Antibody swaps against a Chloroflexota thioredoxin family protein

The surface this antibody Fv covers is made up of a helix, the loop leading into it and a neighboring strand, with a mix of charged, polar and nonpolar side chains. It belongs to a thioredoxin family protein from Chloroflexota. All structures and outcomes here are computed, and none comes from an experiment.

Target sequence: MLSIKILGPGCANCHRVEQIAVDALAMLDAEATIQHVTDHDEIGKYSILYTPGLVINEQVVCAGRIPSIDEVASWAEEALGQDQEEEKPK

Starting design: VH: QVQLVQSGAEVKKPGASVKVSCKASGYRIRDYAMHWVRQAPGQGLEWMGYIFTEVGDKKYNEKFRGKATMTSDTSASTAYMELSSLRSDDTAVYYCARPGPDIPDLYYWGQGTTVTVSS VL: DIVMTQSPSTLSASVGDRVTITCKASQDIDEYLAWYQQKPGKAPKLLISDASNLQSGVPSRFSGSGSGTEFTLTISSLQPDDFATYFCQQSEIDPWTFGQGTKLEIK

HC and LC mark the binder's heavy and light chains, each numbered sequentially. Every variant is built on and compared with the baseline, the best design so far. The first baseline is the starting design, which has no reliably predicted binding position.

What happens when HC F52S in CDR-H2 is paired with LC D50T in CDR-L2? The variant ranks worse, and neither swap is kept. An aromatic ring and a negative charge give way to small hydroxyl side chains. Neither design can be placed reliably on the target, so contacts cannot explain the difference.

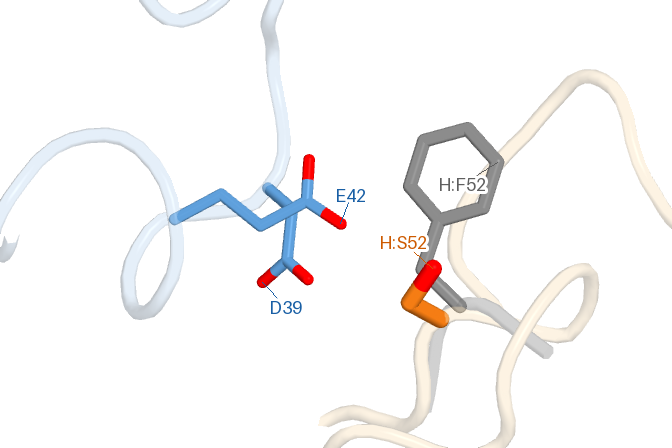
HC F52S with the old binder laid onto the new pose, showing the old side chain in gray, the new one in orange and target D39 and E42 in blue. The close-ups each come from a single predicted structure, whose polar contacts are dashed; some don't hold up in repeat predictions, and the text doesn't count them.

How does HC E54A in CDR-H2 fare? Predicted affinity increases, and this variant becomes the baseline. The binder now takes up a definite position, with the alanine against target V22. A methyl group probably suits that nonpolar spot on the helix better than a long, charged glutamate.

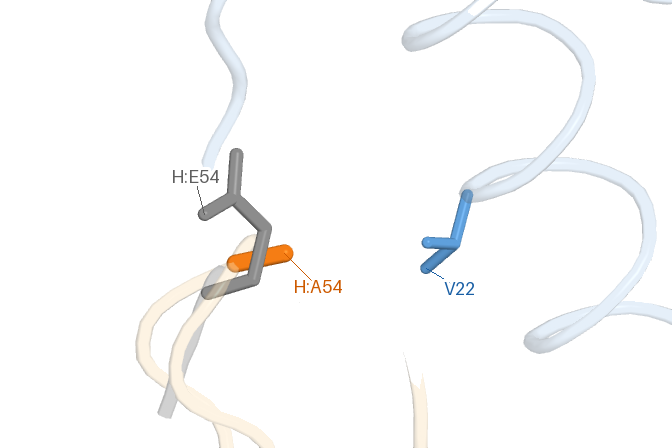
HC E54A beside target V22.

What do HC F52S and LC Y32A do together? They are computed to be strongly unfavorable. In the baseline, HC F52 rests on target E18 and V22, while LC Y32 in CDR-L1 lies against target A12 and hydrogen bonds to N13. Without both rings the binder's placement becomes uncertain. Lost packing is a likely cause, though neither swap can be singled out.

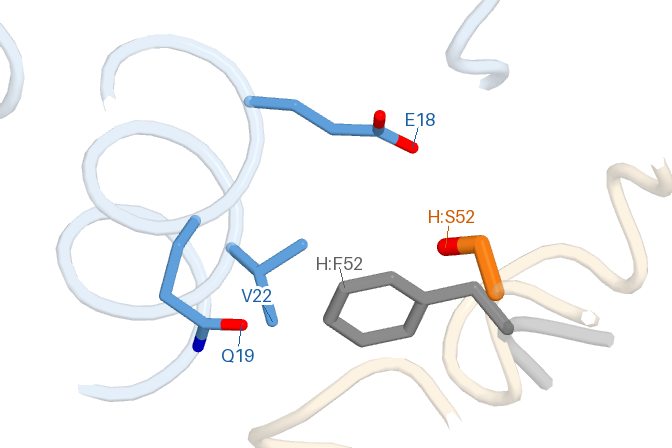
HC F52S with target E18, Q19 and V22.

What about LC I93P with LC D94T, neighbors in CDR-L3? This pair ranks far worse. LC I93 only grazes target P9 and G10, whereas LC D94 hydrogen bonds to target H15. The variant has no dependable pose. Proline may distort the binder's loop, threonine may fail to keep the hydrogen bond, or both.

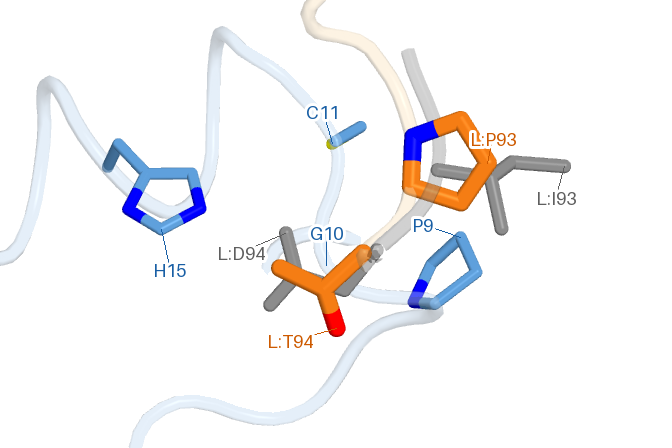
LC I93P and LC D94T laid onto the earlier design's pose, with target P9, G10, C11 and H15.

How does HC F52L combined with LC D50K compare? Predicted affinity decreases sharply, and the complex is no longer modelled with confidence. Leucine is hydrophobic but lacks the flat ring that covers target E18 and V22. LC D50 forms a salt bridge with target R16, so lysine would put like charges together. Either change could account for the loss.

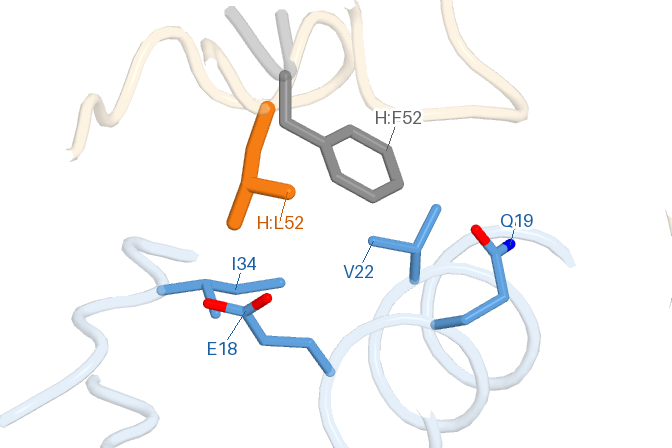
HC F52L with target E18, Q19, V22 and I34.

What does HC F52P do on its own? It ranks far worse, leaving no trustworthy placement. Proline removes the ring lying on target E18 and V22 and also constrains the CDR-H2 backbone. Every variant that replaces this phenylalanine loses ground, which suggests the ring matters, although only this one isolates the position.

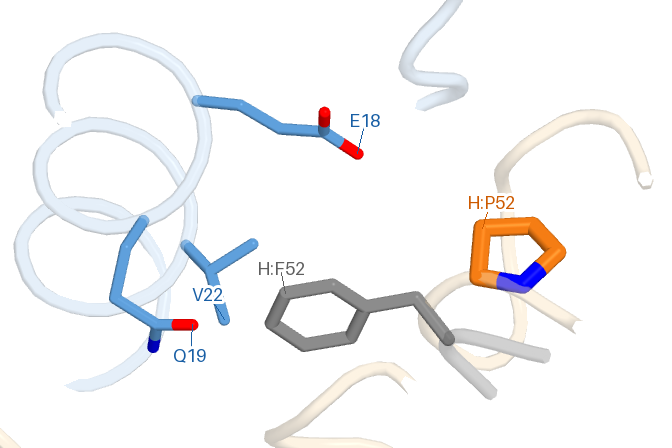
HC F52P with target E18, Q19 and V22.

What follows from HC Y50Q in CDR-H2? Predicted affinity is about the same, so the baseline keeps tyrosine. The ring leans on target H15, while glutamine hydrogen bonds to target H15 and E18. Elsewhere, HC R30 gains a salt bridge with target E31, and HC K59 meets target H36. The new contacts may roughly repay the lost ring packing.

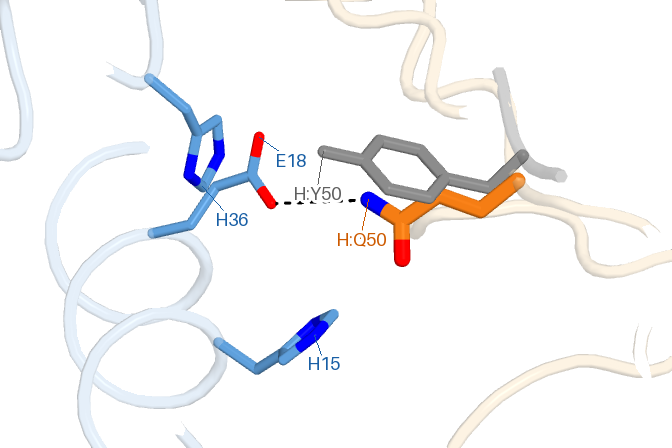
HC Y50Q with target H15, E18 and H36.

How does HC V55M, in the same loop, turn out? The swap is computed to be unfavorable. Valine sits against target I34 on the strand. Methionine reaches both I34 and V22, and LC D94 gains contact with target G10. These additions do not explain the result, though a long, flexible side chain may cost more to hold in place.

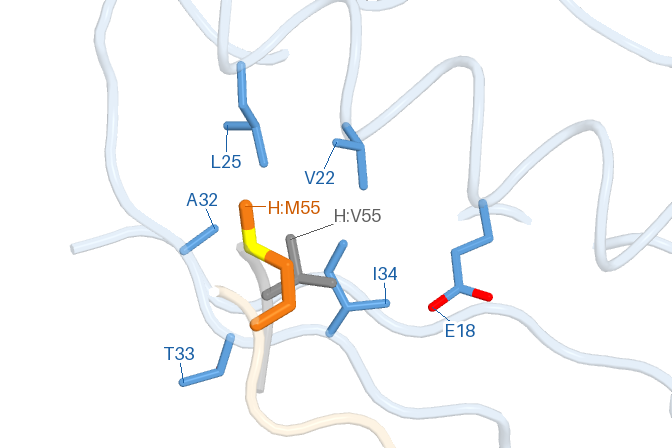
HC V55M among target E18, V22, L25, A32, T33 and I34.

What is the effect of HC A54L? Predicted affinity decreases, and alanine stays. Despite its greater size, leucine only brushes target V22, where alanine fits closely. Since alanine outranks both glutamate and leucine, this position seems to favor a small side chain.

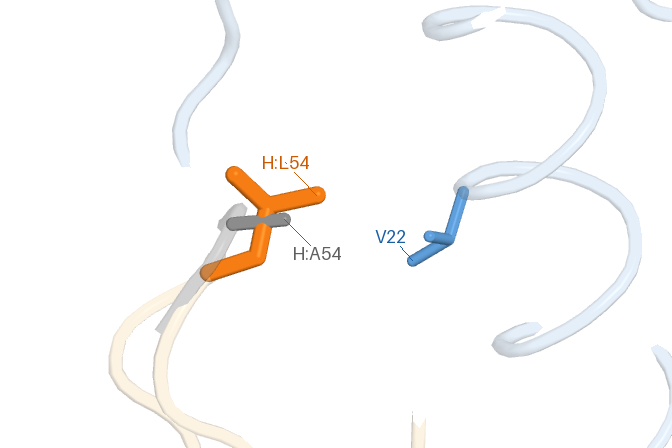
HC A54L beside target V22.

Where does HC F52K with LC D94H rank? It ranks far worse, with no clear binding position. Lysine brings a charge to the site where phenylalanine covers target E18 and V22, and histidine replaces the aspartate bonded to target H15. Any attraction between lysine and target E18 appears insufficient to offset the combined changes.

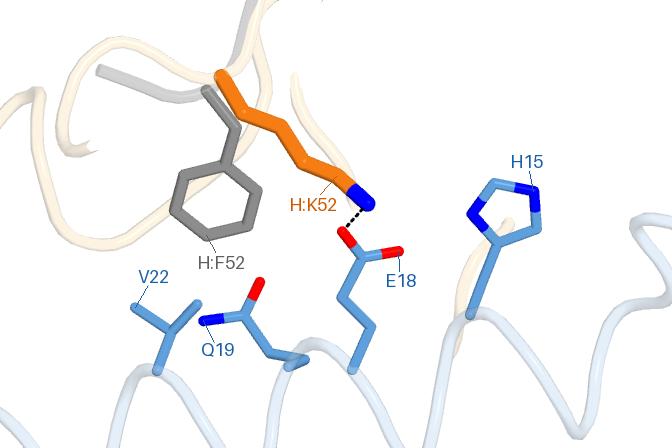
HC F52K with target H15, E18, Q19 and V22.

What does LC I93M do in CDR-L3? It is computed to be favorable and joins the baseline. Isoleucine makes only glancing contact with target P9 and G10, but methionine settles onto P9. LC D94 gains a backbone-to-backbone hydrogen bond with that proline, LC Y32 meets target C11, and HC D57 hydrogen bonds to target H36. An unbranched side chain may let the two loops fit together more closely.

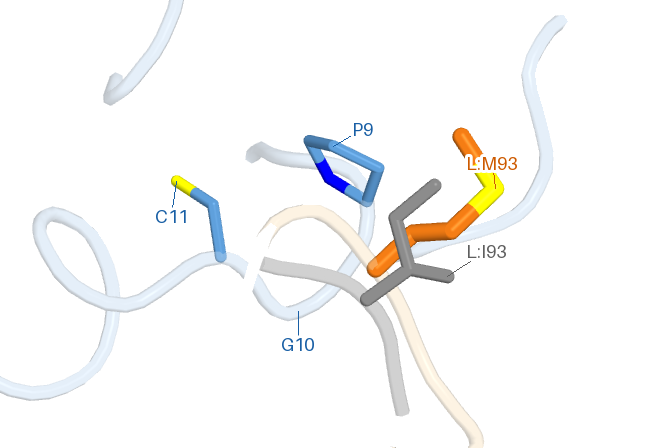
LC I93M with target P9, G10 and C11.

How does HC D57I in CDR-H2 compare? Predicted affinity decreases greatly. Aspartate hydrogen bonds to target H36 despite lying near the like charge of target E18, whereas isoleucine hardly reaches either. HC V55 loses its contact with target V22 and its backbone bond with I34, and HC P104 leaves target A12. New hydrogen bonds from LC E92 to target A12 and LC D94 to target H15 apparently cannot compensate.

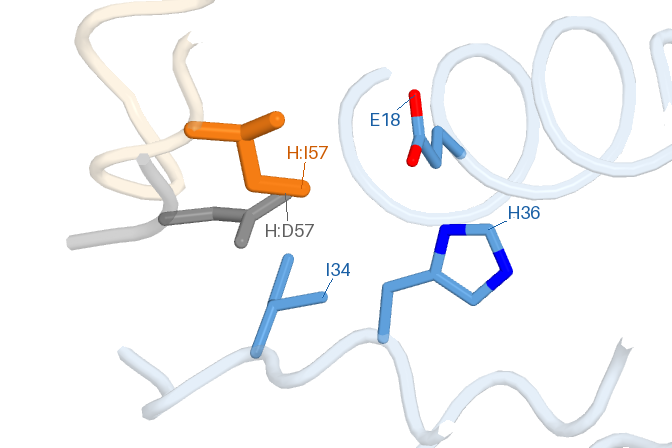
HC D57I with target E18, I34 and H36.

What happens with HC Y50K? The variant ranks far worse and cannot be positioned reliably. Tyrosine's ring on target H15 is removed, but glutamine is tolerated here in an earlier baseline, so ring loss alone is an unlikely explanation. Lysine's positive charge or its length may be the difficulty.

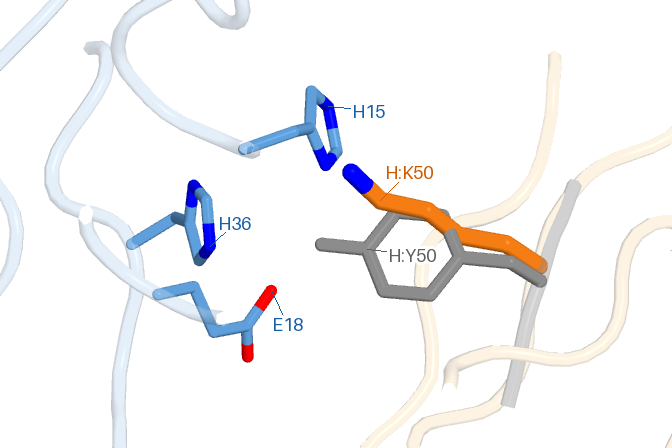
HC Y50K laid onto the earlier design's pose, with target H15, E18 and H36.

What comes of HC D57N? It is computed to be highly unfavorable. Asparagine, similar in shape but neutral, hydrogen bonds to target E18 instead of H36. HC Y50 also bonds to target E18, and LC S91 meets target A12, but backbone bonds from HC V55 to target I34 and LC E92 to target C11 disappear. Both replacements at this position suggest that the carboxylate is worth keeping despite its acidic neighbor.

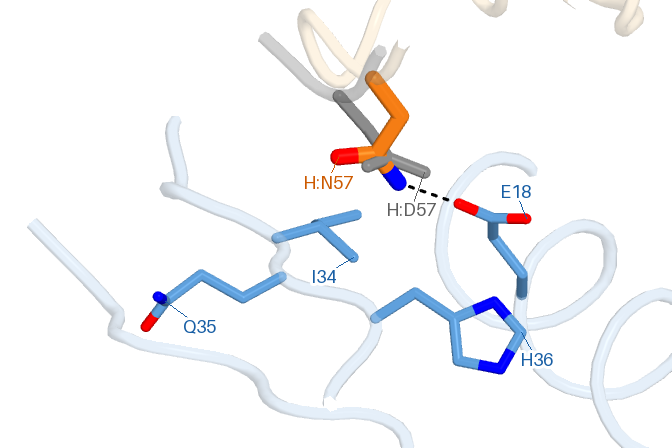
HC D57N with target E18, I34, Q35 and H36.

How does HC D31L in CDR-H1 fare? It ranks about level with the baseline and is not carried forward. The backbone hydrogen bond to target Q19 survives, and leucine adds contact with target V22. HC A54 also meets V22, and LC E92 gains a backbone bond with target A12. Meanwhile, HC V55 shifts from target V22 to E18 and loses its bond to I34, and HC D57 releases target H36. Gains and losses seem to cancel, so those two bonds to the strand are not indispensable.

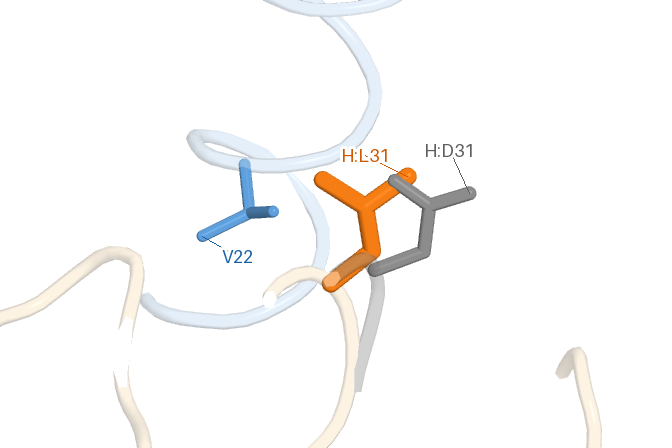
HC D31L beside target V22.

What do LC E92I and LC M93G do together? Predicted affinity decreases steeply, and the pose becomes uncertain. In the baseline, LC E92 pairs its backbone with that of target C11, and LC M93 rests on target P9. Glycine removes that packing side chain and adds flexibility, while branched isoleucine may disturb the backbone pairing. Their effects cannot be separated.

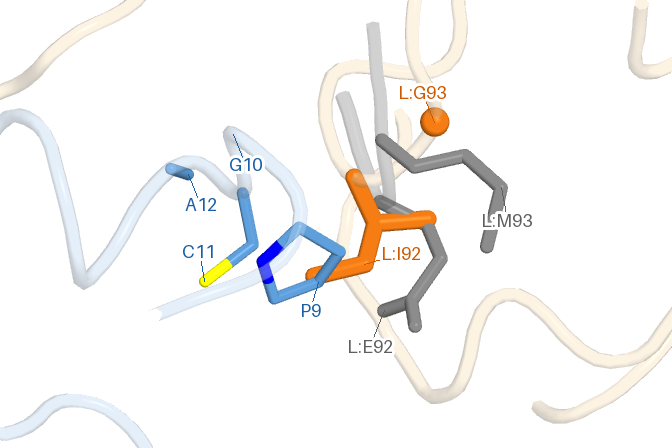
LC E92I and LC M93G laid onto the earlier design's pose, with target P9, G10, C11 and A12.

What about HC P104I in CDR-H3 together with LC Y32N? The variant ranks better, and both swaps are kept. Proline contacts target A12 and R16, and isoleucine extends this to H15. Tyrosine lies along target C11, A12 and N13 and bonds to N13, while asparagine keeps A12 and hydrogen bonds to R16.

CDR-L3 adjusts as well. The backbone bond of LC E92 moves from target C11 to A12, and that of LC D94 from target P9 to G10, against which it now rests. LC W96 loses its bond to target G10. Fuller coverage of the helix may explain the gain, but neither swap can take the credit alone.

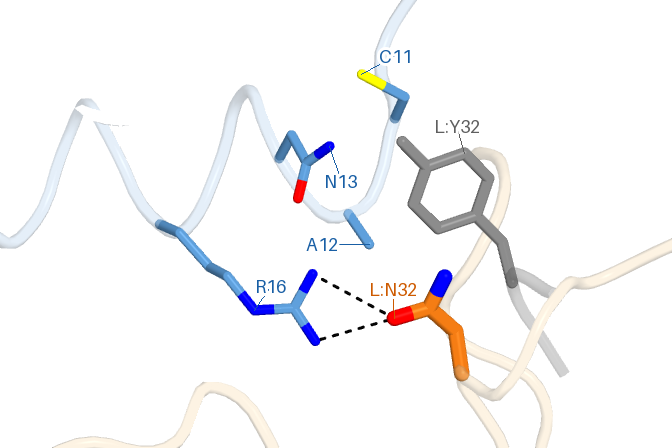
LC Y32N with target C11, A12, N13 and R16.

The best design overall carries HC E54A, HC P104I, LC Y32N and LC I93M. It ranks far better than the start and has a confidently predicted interface.

Final design: VH: QVQLVQSGAEVKKPGASVKVSCKASGYRIRDYAMHWVRQAPGQGLEWMGYIFTAVGDKKYNEKFRGKATMTSDTSASTAYMELSSLRSDDTAVYYCARPGPDIIDLYYWGQGTTVTVSS VL: DIVMTQSPSTLSASVGDRVTITCKASQDIDENLAWYQQKPGKAPKLLISDASNLQSGVPSRFSGSGSGTEFTLTISSLQPDDFATYFCQQSEMDPWTFGQGTKLEIK

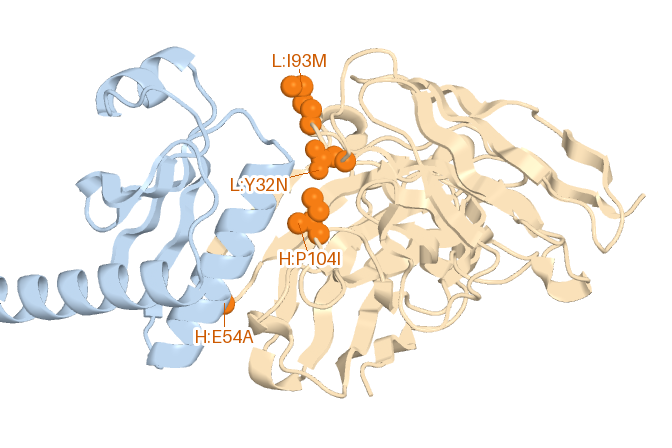
The whole final complex, with the target in pale blue, the binder in pale orange and side chains that differ from the start as orange spheres.

Along the target's helix, the predictions favor an aromatic ring at HC 52 over target E18, Q19 and V22, a small residue at HC 54, and a compact valine at HC 55 between target V22 and I34. Target H15 is covered by HC Y50, HC I104 and LC W96. Glutamine is an acceptable alternative at HC 50, and HC I104 is supported only in combination with LC N32.

Around this packing, the favored design uses aspartates at HC 57 for target H36, LC 50 for target R16 and LC 94 for target H15, though only HC 57 is tested alone. CDR-L3 pairs its backbone with target G10 and A12, and methionine is preferred at LC 93. The predictions argue against replacing HC F52 or HC D57, enlarging HC A54 or HC V55, and placing lysine at HC 50. On the weaker evidence of paired swaps, they also discourage proline or glycine at LC 93 and a positive charge facing target R16.